Nanobody variants against the ribonuclease P protein component

The target is the ribonuclease P protein component from Eubacteriales: MSEFITLKDNRDFSRLYRRGKSFVSPVLVTYVIKNKSDNLRFGITTGKKVGKAVKRTRARRVIRAAYYQLYNDLKPGYDFVFVARSKTPFVKSQKVYDAMKNHLESAGVLKK

The starting nanobody, numbered sequentially along its chain: QVQLQESGGGLVQPGGSLRLSCAASGFTYKYYQDSWVRQAPGEGREWVSFIIDFIGIIYYADSVKGRFTIARDNVKNTLYLLMDSLKSDDTAVYYCAKRVLTSTPDNPIYWGQGTQVTVSS

Backbone model:
């Protein structure tokens, strides 16, 4: 069983939106902030512009899959919020992975 | 070259209403977080509400939820805060802010000059 820590408190999401570094691509928005622990925590937001339940579920799924593929490459002690865009549920999962990797590289949170 | 100008503040009785406006000019980027932030004397800044329109995110602080409404007019490039059921605790200077959301780590934030809201009986 994979143990991935998720953000549960709306205040944690608000802190990311207000104070986190943000990275925008056509298929993903990424917020990153240093936390006070050694843990990695993440949240996913599917805003109103993503669409109805089926599209929002796919958007979550492809974002989660990308994060899980990159997890072991992350430096410790960061919180993330990943936000789906209207295009997210319609692209191949590789495009979401590539966007996320680029954002995390730009944030300086990948090892090496 | 960029400018943010708030208006619509004033003196109002408890239970009253106000509409704040923030006119933006000179902003040519397309991805912003637009915020209303208030500061009472001797206190820190409180993010009252923000909108990230291009991804459809709206946030309200618990202290104002159900009483305040944020909206944008994209044609006029104007941000609004509709404030209902005002309380004395809402007395503060209200600032609009635009934060640039980029694909790089440089996310500058621009502030207006503020507009005073005073709720007093």

Every structure and every verdict on binding here is a computed prediction, not a measurement.

What happens when the binder takes p.Ile55Leu and p.Ile57Leu together in CDR2? Prediction: the pair is tolerated, and the starting design remains the current lead. Leu55 keeps the isoleucine's contacts with target Val83 and Arg85 and adds Val29. Leu57 still rests against target Tyr17 and Thr45 and also reaches Gly47. The extra contacts bring no net gain.

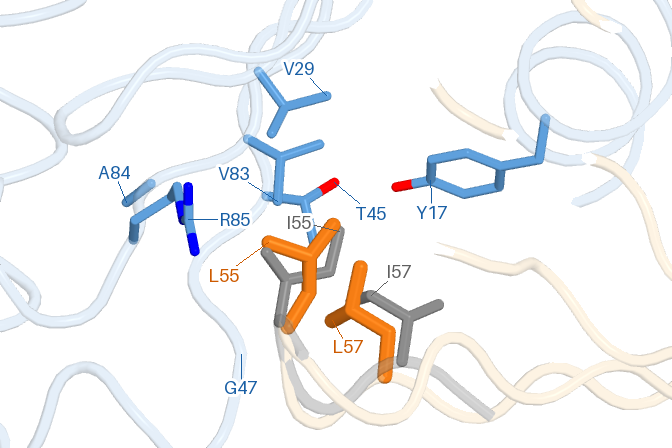
Binder mutations p.Ile55Leu and p.Ile57Leu, with old side chains in gray, new ones in orange, and target residues including Tyr17, Val29 and Val83 in blue. Only one of the repeated predictions is pictured each time, with dashes for its possible hydrogen bonds; some don't hold up in repeat predictions, and the text doesn't count them.

How does p.Gln33Trp in CDR1 fare? Prediction: it comes out behind the current lead. The glutamine only grazes target Tyr17, Arg18 and Tyr31, whereas tryptophan settles against Arg18. Binder Tyr59 gains contacts too, but binder Arg99 loses its hydrogen bond to the backbone of target Gly20. The bulky ring may disturb the polar contacts around it.

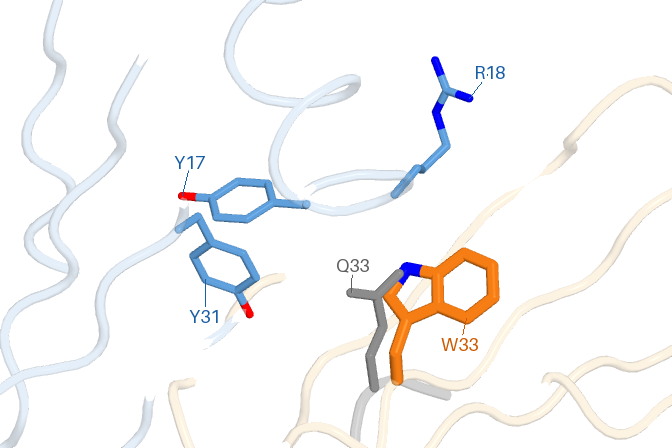
Binder p.Gln33Trp beside target Tyr17, Arg18 and Tyr31.

What does adding a hydroxyl through p.Phe54Tyr do in CDR2? Prediction: the variant scores far below the current lead. Phenylalanine lies against target Val24, Val29 and Arg85, while tyrosine keeps only Arg85. The valine side chains offer a hydroxyl no hydrogen-bond partner, which may push the ring out of place.

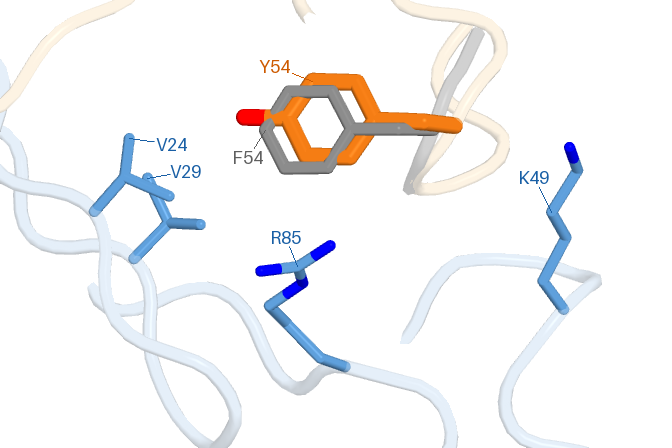
Binder p.Phe54Tyr with target Val24, Val29, Lys49 and Arg85.

And removing a hydroxyl elsewhere in CDR2, with p.Tyr59Phe? Prediction: the variant is about level with the current lead and is not kept. The ring still meets target Ser14 and now touches Asn10 as well. The hydroxyl seems to contribute little against this target helix.

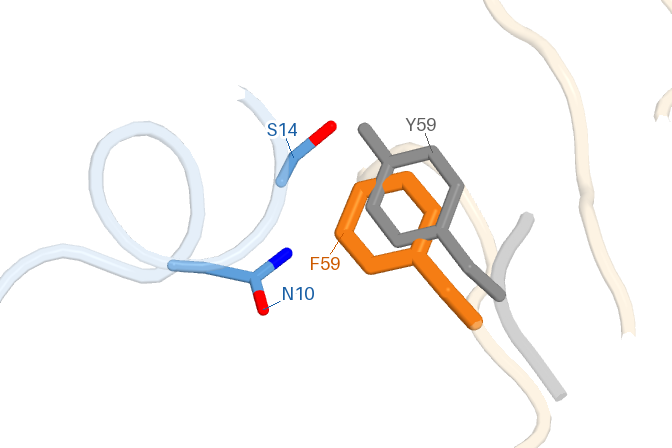
Binder p.Tyr59Phe next to target Asn10 and Ser14.

What does p.Ile55Leu do on its own? Prediction: it is advantageous, and this variant becomes the current lead. Leucine holds on to target Val83 and Arg85 and adds Val29. It branches farther from the backbone than isoleucine, which may suit this hydrophobic patch on the target's strands. The result suggests that p.Ile57Leu offset the benefit in the earlier pair.

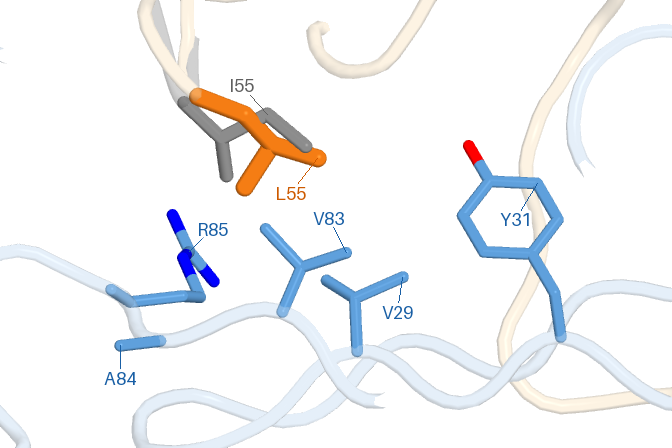
Binder p.Ile55Leu among target Val29, Tyr31, Val83, Ala84 and Arg85.

With Leu55 in place, what comes of p.Phe54Asn? Prediction: the mutation is severely damaging. The ring's contacts with target Val24, Val29 and Arg85 vanish, and asparagine merely brushes Lys49. Binder Ile52 also loses target Tyr17, and binder Thr102 loses its backbone hydrogen bond with target Val24. A small polar side chain probably cannot cover the surface that phenylalanine does.

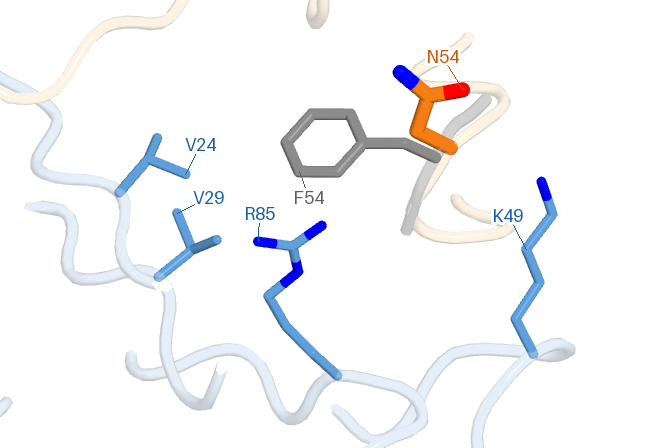
Binder p.Phe54Asn with target Val24, Val29, Lys49 and Arg85.

How about p.Ile52Met in CDR2 combined with p.Arg99Leu in CDR3? Prediction: this variant falls far behind. Methionine touches target Tyr17, as isoleucine does. Arg99, however, donates hydrogen bonds to the backbone of target Tyr17, Arg18 and Gly20, which a leucine side chain cannot do. Binder Phe54 also parts from target Val24, and binder Ile57 from target Tyr17. The cost cannot be assigned to either mutation alone.

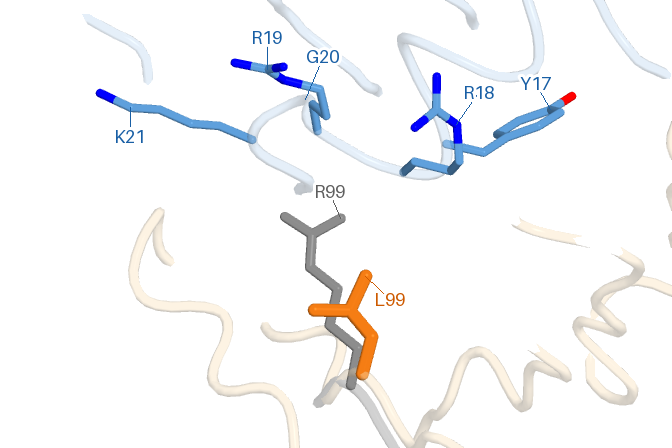
Binder p.Arg99Leu beside the target stretch from Tyr17 to Lys21.

What if the binder carries only p.Ile52Phe as a new mutation? Prediction: it scores far below the current lead. Old and new side chains both contact target Tyr17, but the neighbors change. Binder Phe54 loses target Val24 and Val29, and binder Ile57 loses target Tyr17. The larger ring appears to rearrange CDR2, and new hydrogen bonds from the binder's backbone to target Lys48 and Asn10 do not compensate.

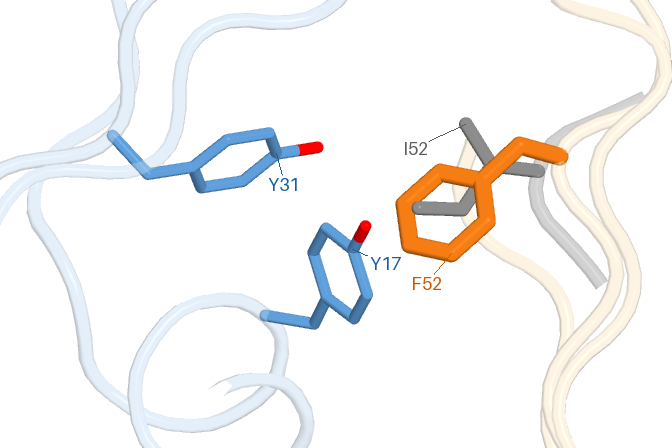
Binder p.Ile52Phe near target Tyr17 and Tyr31.

What is the effect of p.Arg99Gly in CDR3? Prediction: it is damaging. Glycine makes no lasting contact, so the arginine's hydrogen bonds to the backbone of target Tyr17, Arg18 and Gly20 are gone. Binder Gln33, Thr102 and Pro105 lose contacts too. Arginine is well suited to the carbonyls exposed at the end of a helix, and here it may also steady the rest of CDR3.

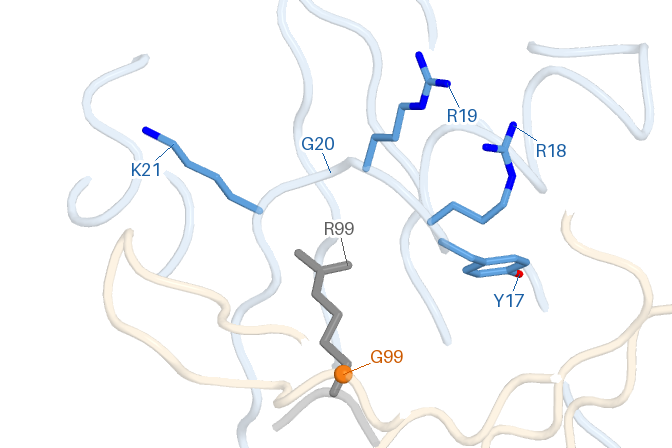
Binder p.Arg99Gly with target Tyr17, Arg18, Arg19, Gly20 and Lys21.

Where do p.Asp53Glu in CDR2 and p.Thr102Ser in CDR3 leave the design? Prediction: about where it was, so the current lead stays. The hydrogen bond from the backbone of Asp53 to target Lys49 gives way to a faint contact. Ser102 makes a backbone hydrogen bond to target Ser22 in place of the threonine's bond with Val24. Neither original bond looks essential, at least in this combination.

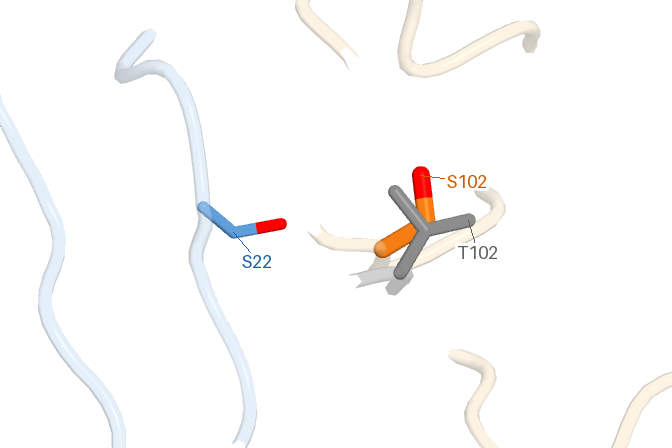
Binder p.Thr102Ser next to target Ser22.

How does the binder respond to p.Tyr31Arg in CDR1 plus p.Ile52Leu in CDR2? Prediction: the pair comes out behind. Binder Tyr31 lies against target Val24 and Arg85 and hydrogen-bonds to the latter. Arginine keeps the Val24 contact but puts a positive charge near the equally positive Arg85. Leu52 still meets target Tyr17, while binder Phe54 loses target Val24 and Val29. Repulsion, disturbed packing or both could be responsible.

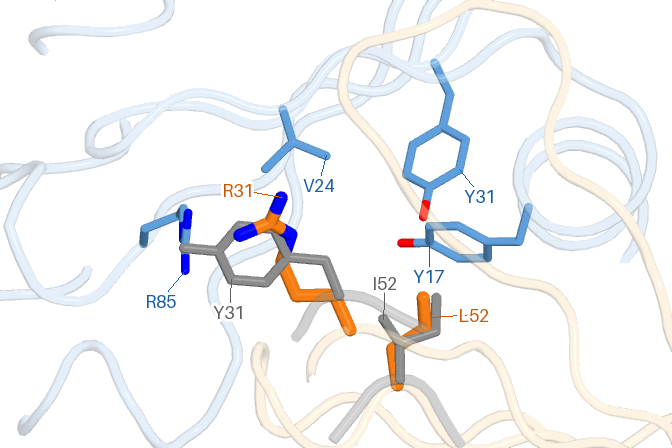
Binder p.Tyr31Arg and p.Ile52Leu with target Tyr17, Val24, Tyr31 and Arg85.

What about a long, uncharged side chain in CDR3, through p.Arg99Met? Prediction: the variant scores below the current lead. Methionine only skims target Tyr17 and Arg18 and makes none of the arginine's hydrogen bonds to the target backbone. As with glycine, binder Gln33 and Thr102 lose hydrogen bonds as well. Length alone seems insufficient without the charged, hydrogen-donating tip.

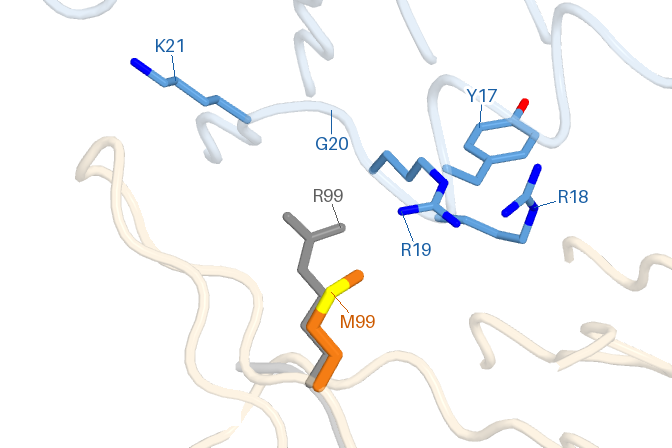
Binder p.Arg99Met alongside target residues Tyr17 through Lys21.

Farther along CDR3, what does p.Pro105His do? Prediction: it is tolerated, though not carried forward. Proline sits against target Lys21 and Phe23, and its backbone hydrogen-bonds to Lys21. Histidine has no persistent contact with the target. The contacts do not explain why these losses cost so little.

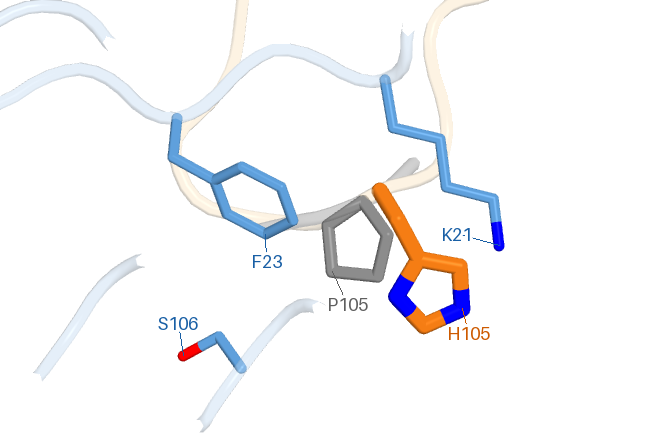
Binder p.Pro105His with target Lys21, Phe23 and Ser106.

What follows when CDR3 takes both p.Pro105Glu and p.Asn107Asp? Prediction: the variant comes out ahead and becomes the current lead, with both mutations joining Leu55. Glu105 trades the proline's contacts for a light touch on target Lys21. Asp107 keeps a hydrogen bond to target Ser22 but loses the asparagine's packing and its bond to that residue's backbone. Binder Ser103 replaces Thr102 in bonding to the backbone of target Val24, and binder Phe50 gains target Ser14. Added negative charge may suit this lysine- and arginine-rich surface, but neither mutation can be credited alone.

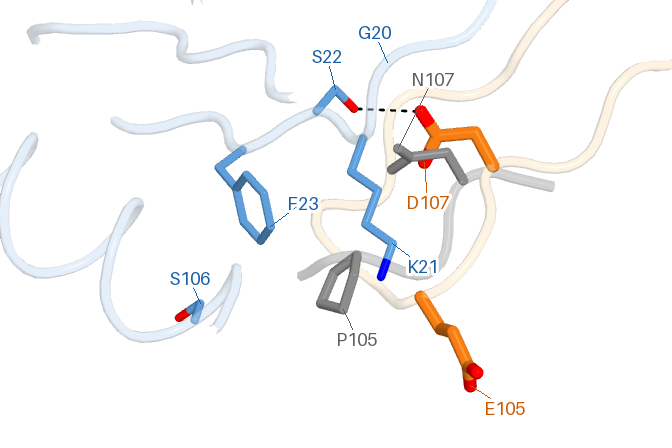
Binder p.Pro105Glu and p.Asn107Asp near target Gly20, Lys21, Ser22 and Phe23.

What if that new glutamate is replaced through p.Glu105Gly? Prediction: the mutation is advantageous, and the current lead now carries Gly105. Glutamate only grazes target Lys21, and glycine makes similarly faint contact with Lys21, Ser22 and Phe23, so the contacts do not account for the gain. Glycine may let the loop adopt a more comfortable shape. A negative charge at this position is evidently not required.

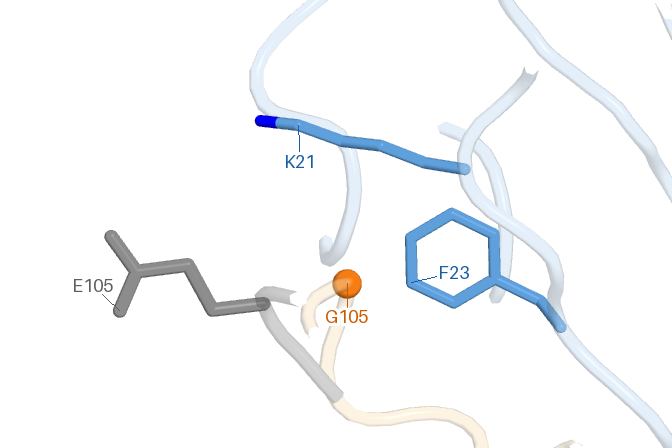
Binder p.Glu105Gly beside target Lys21 and Phe23.

With Leu55 and the altered CDR3 in place, how does p.Phe54Tyr fare? Prediction: it falls far behind the current lead. Tyrosine again keeps target Arg85 and loses Val24 and Val29. Binder Leu101 also loses target Val24, and binder Gln33 its hydrogen bond to target Tyr31. The same result in both backgrounds suggests that the site itself disfavors the hydroxyl.

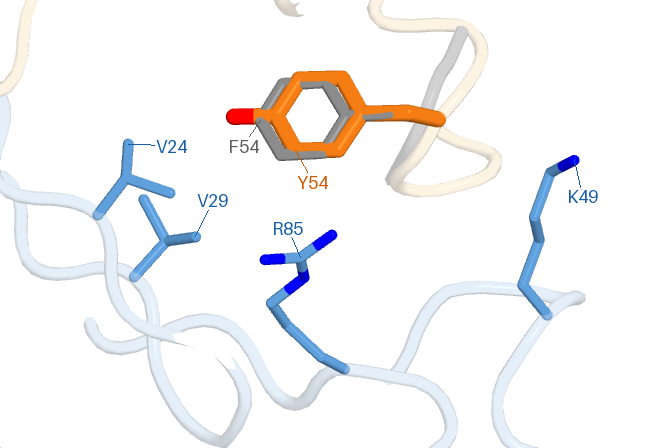
Binder p.Phe54Tyr shown with target Val24, Val29, Lys49 and Arg85.

The best design overall carries p.Ile55Leu, p.Pro105Gly and p.Asn107Asp relative to the start. It comes out far ahead of the starting design in the prediction, and its interface is modelled with confidence.

Its sequence is: QVQLQESGGGLVQPGGSLRLSCAASGFTYKYYQDSWVRQAPGEGREWVSFIIDFLGIIYYADSVKGRFTIARDNVKNTLYLLMDSLKSDDTAVYYCAKRVLTSTGDDPIYWGQGTQVTVSS

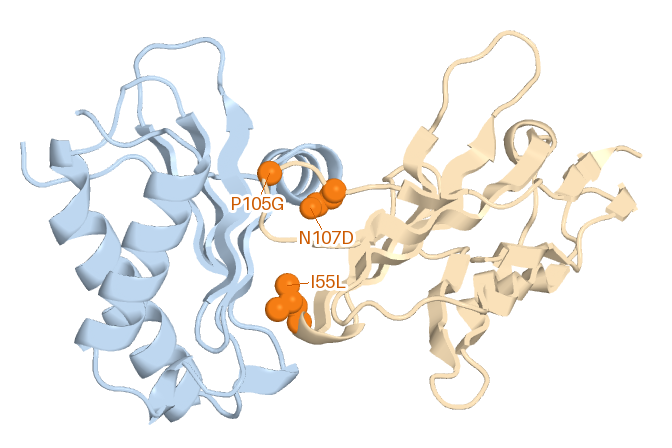
The whole final complex, with the target in pale blue, the binder in pale orange and the side chains that differ from the start as orange spheres.

Against this target, the predictions favor a closely fitted hydrophobic CDR2. Binder Phe54 and Leu55 together cover target Val24, Val29, Val83 and Arg85, with a nonpolar ring preferred at 54 and leucine over isoleucine at 55. Binder Phe50, Ile52 and Ile57 gather around target Tyr17, while binder position 59 accepts tyrosine or phenylalanine. Framework Trp47 rests on target Arg18, though neither it nor Phe50 is varied here.

Around that core, the predictions favor binder Arg99 donating hydrogen bonds to the target backbone at Tyr17, Arg18 and Gly20. The best design also keeps binder Tyr31 against target Val24 and Arg85, and combines glycine at binder position 105 with Asp107, which hydrogen-bonds to target Ser22. On the binder, the predictions advise against polar groups at 54, bulky rings at 33 and 52, and removing the arginine at 99. A positive charge facing target Arg85 also looks unfavorable, although that evidence comes only from a paired mutation.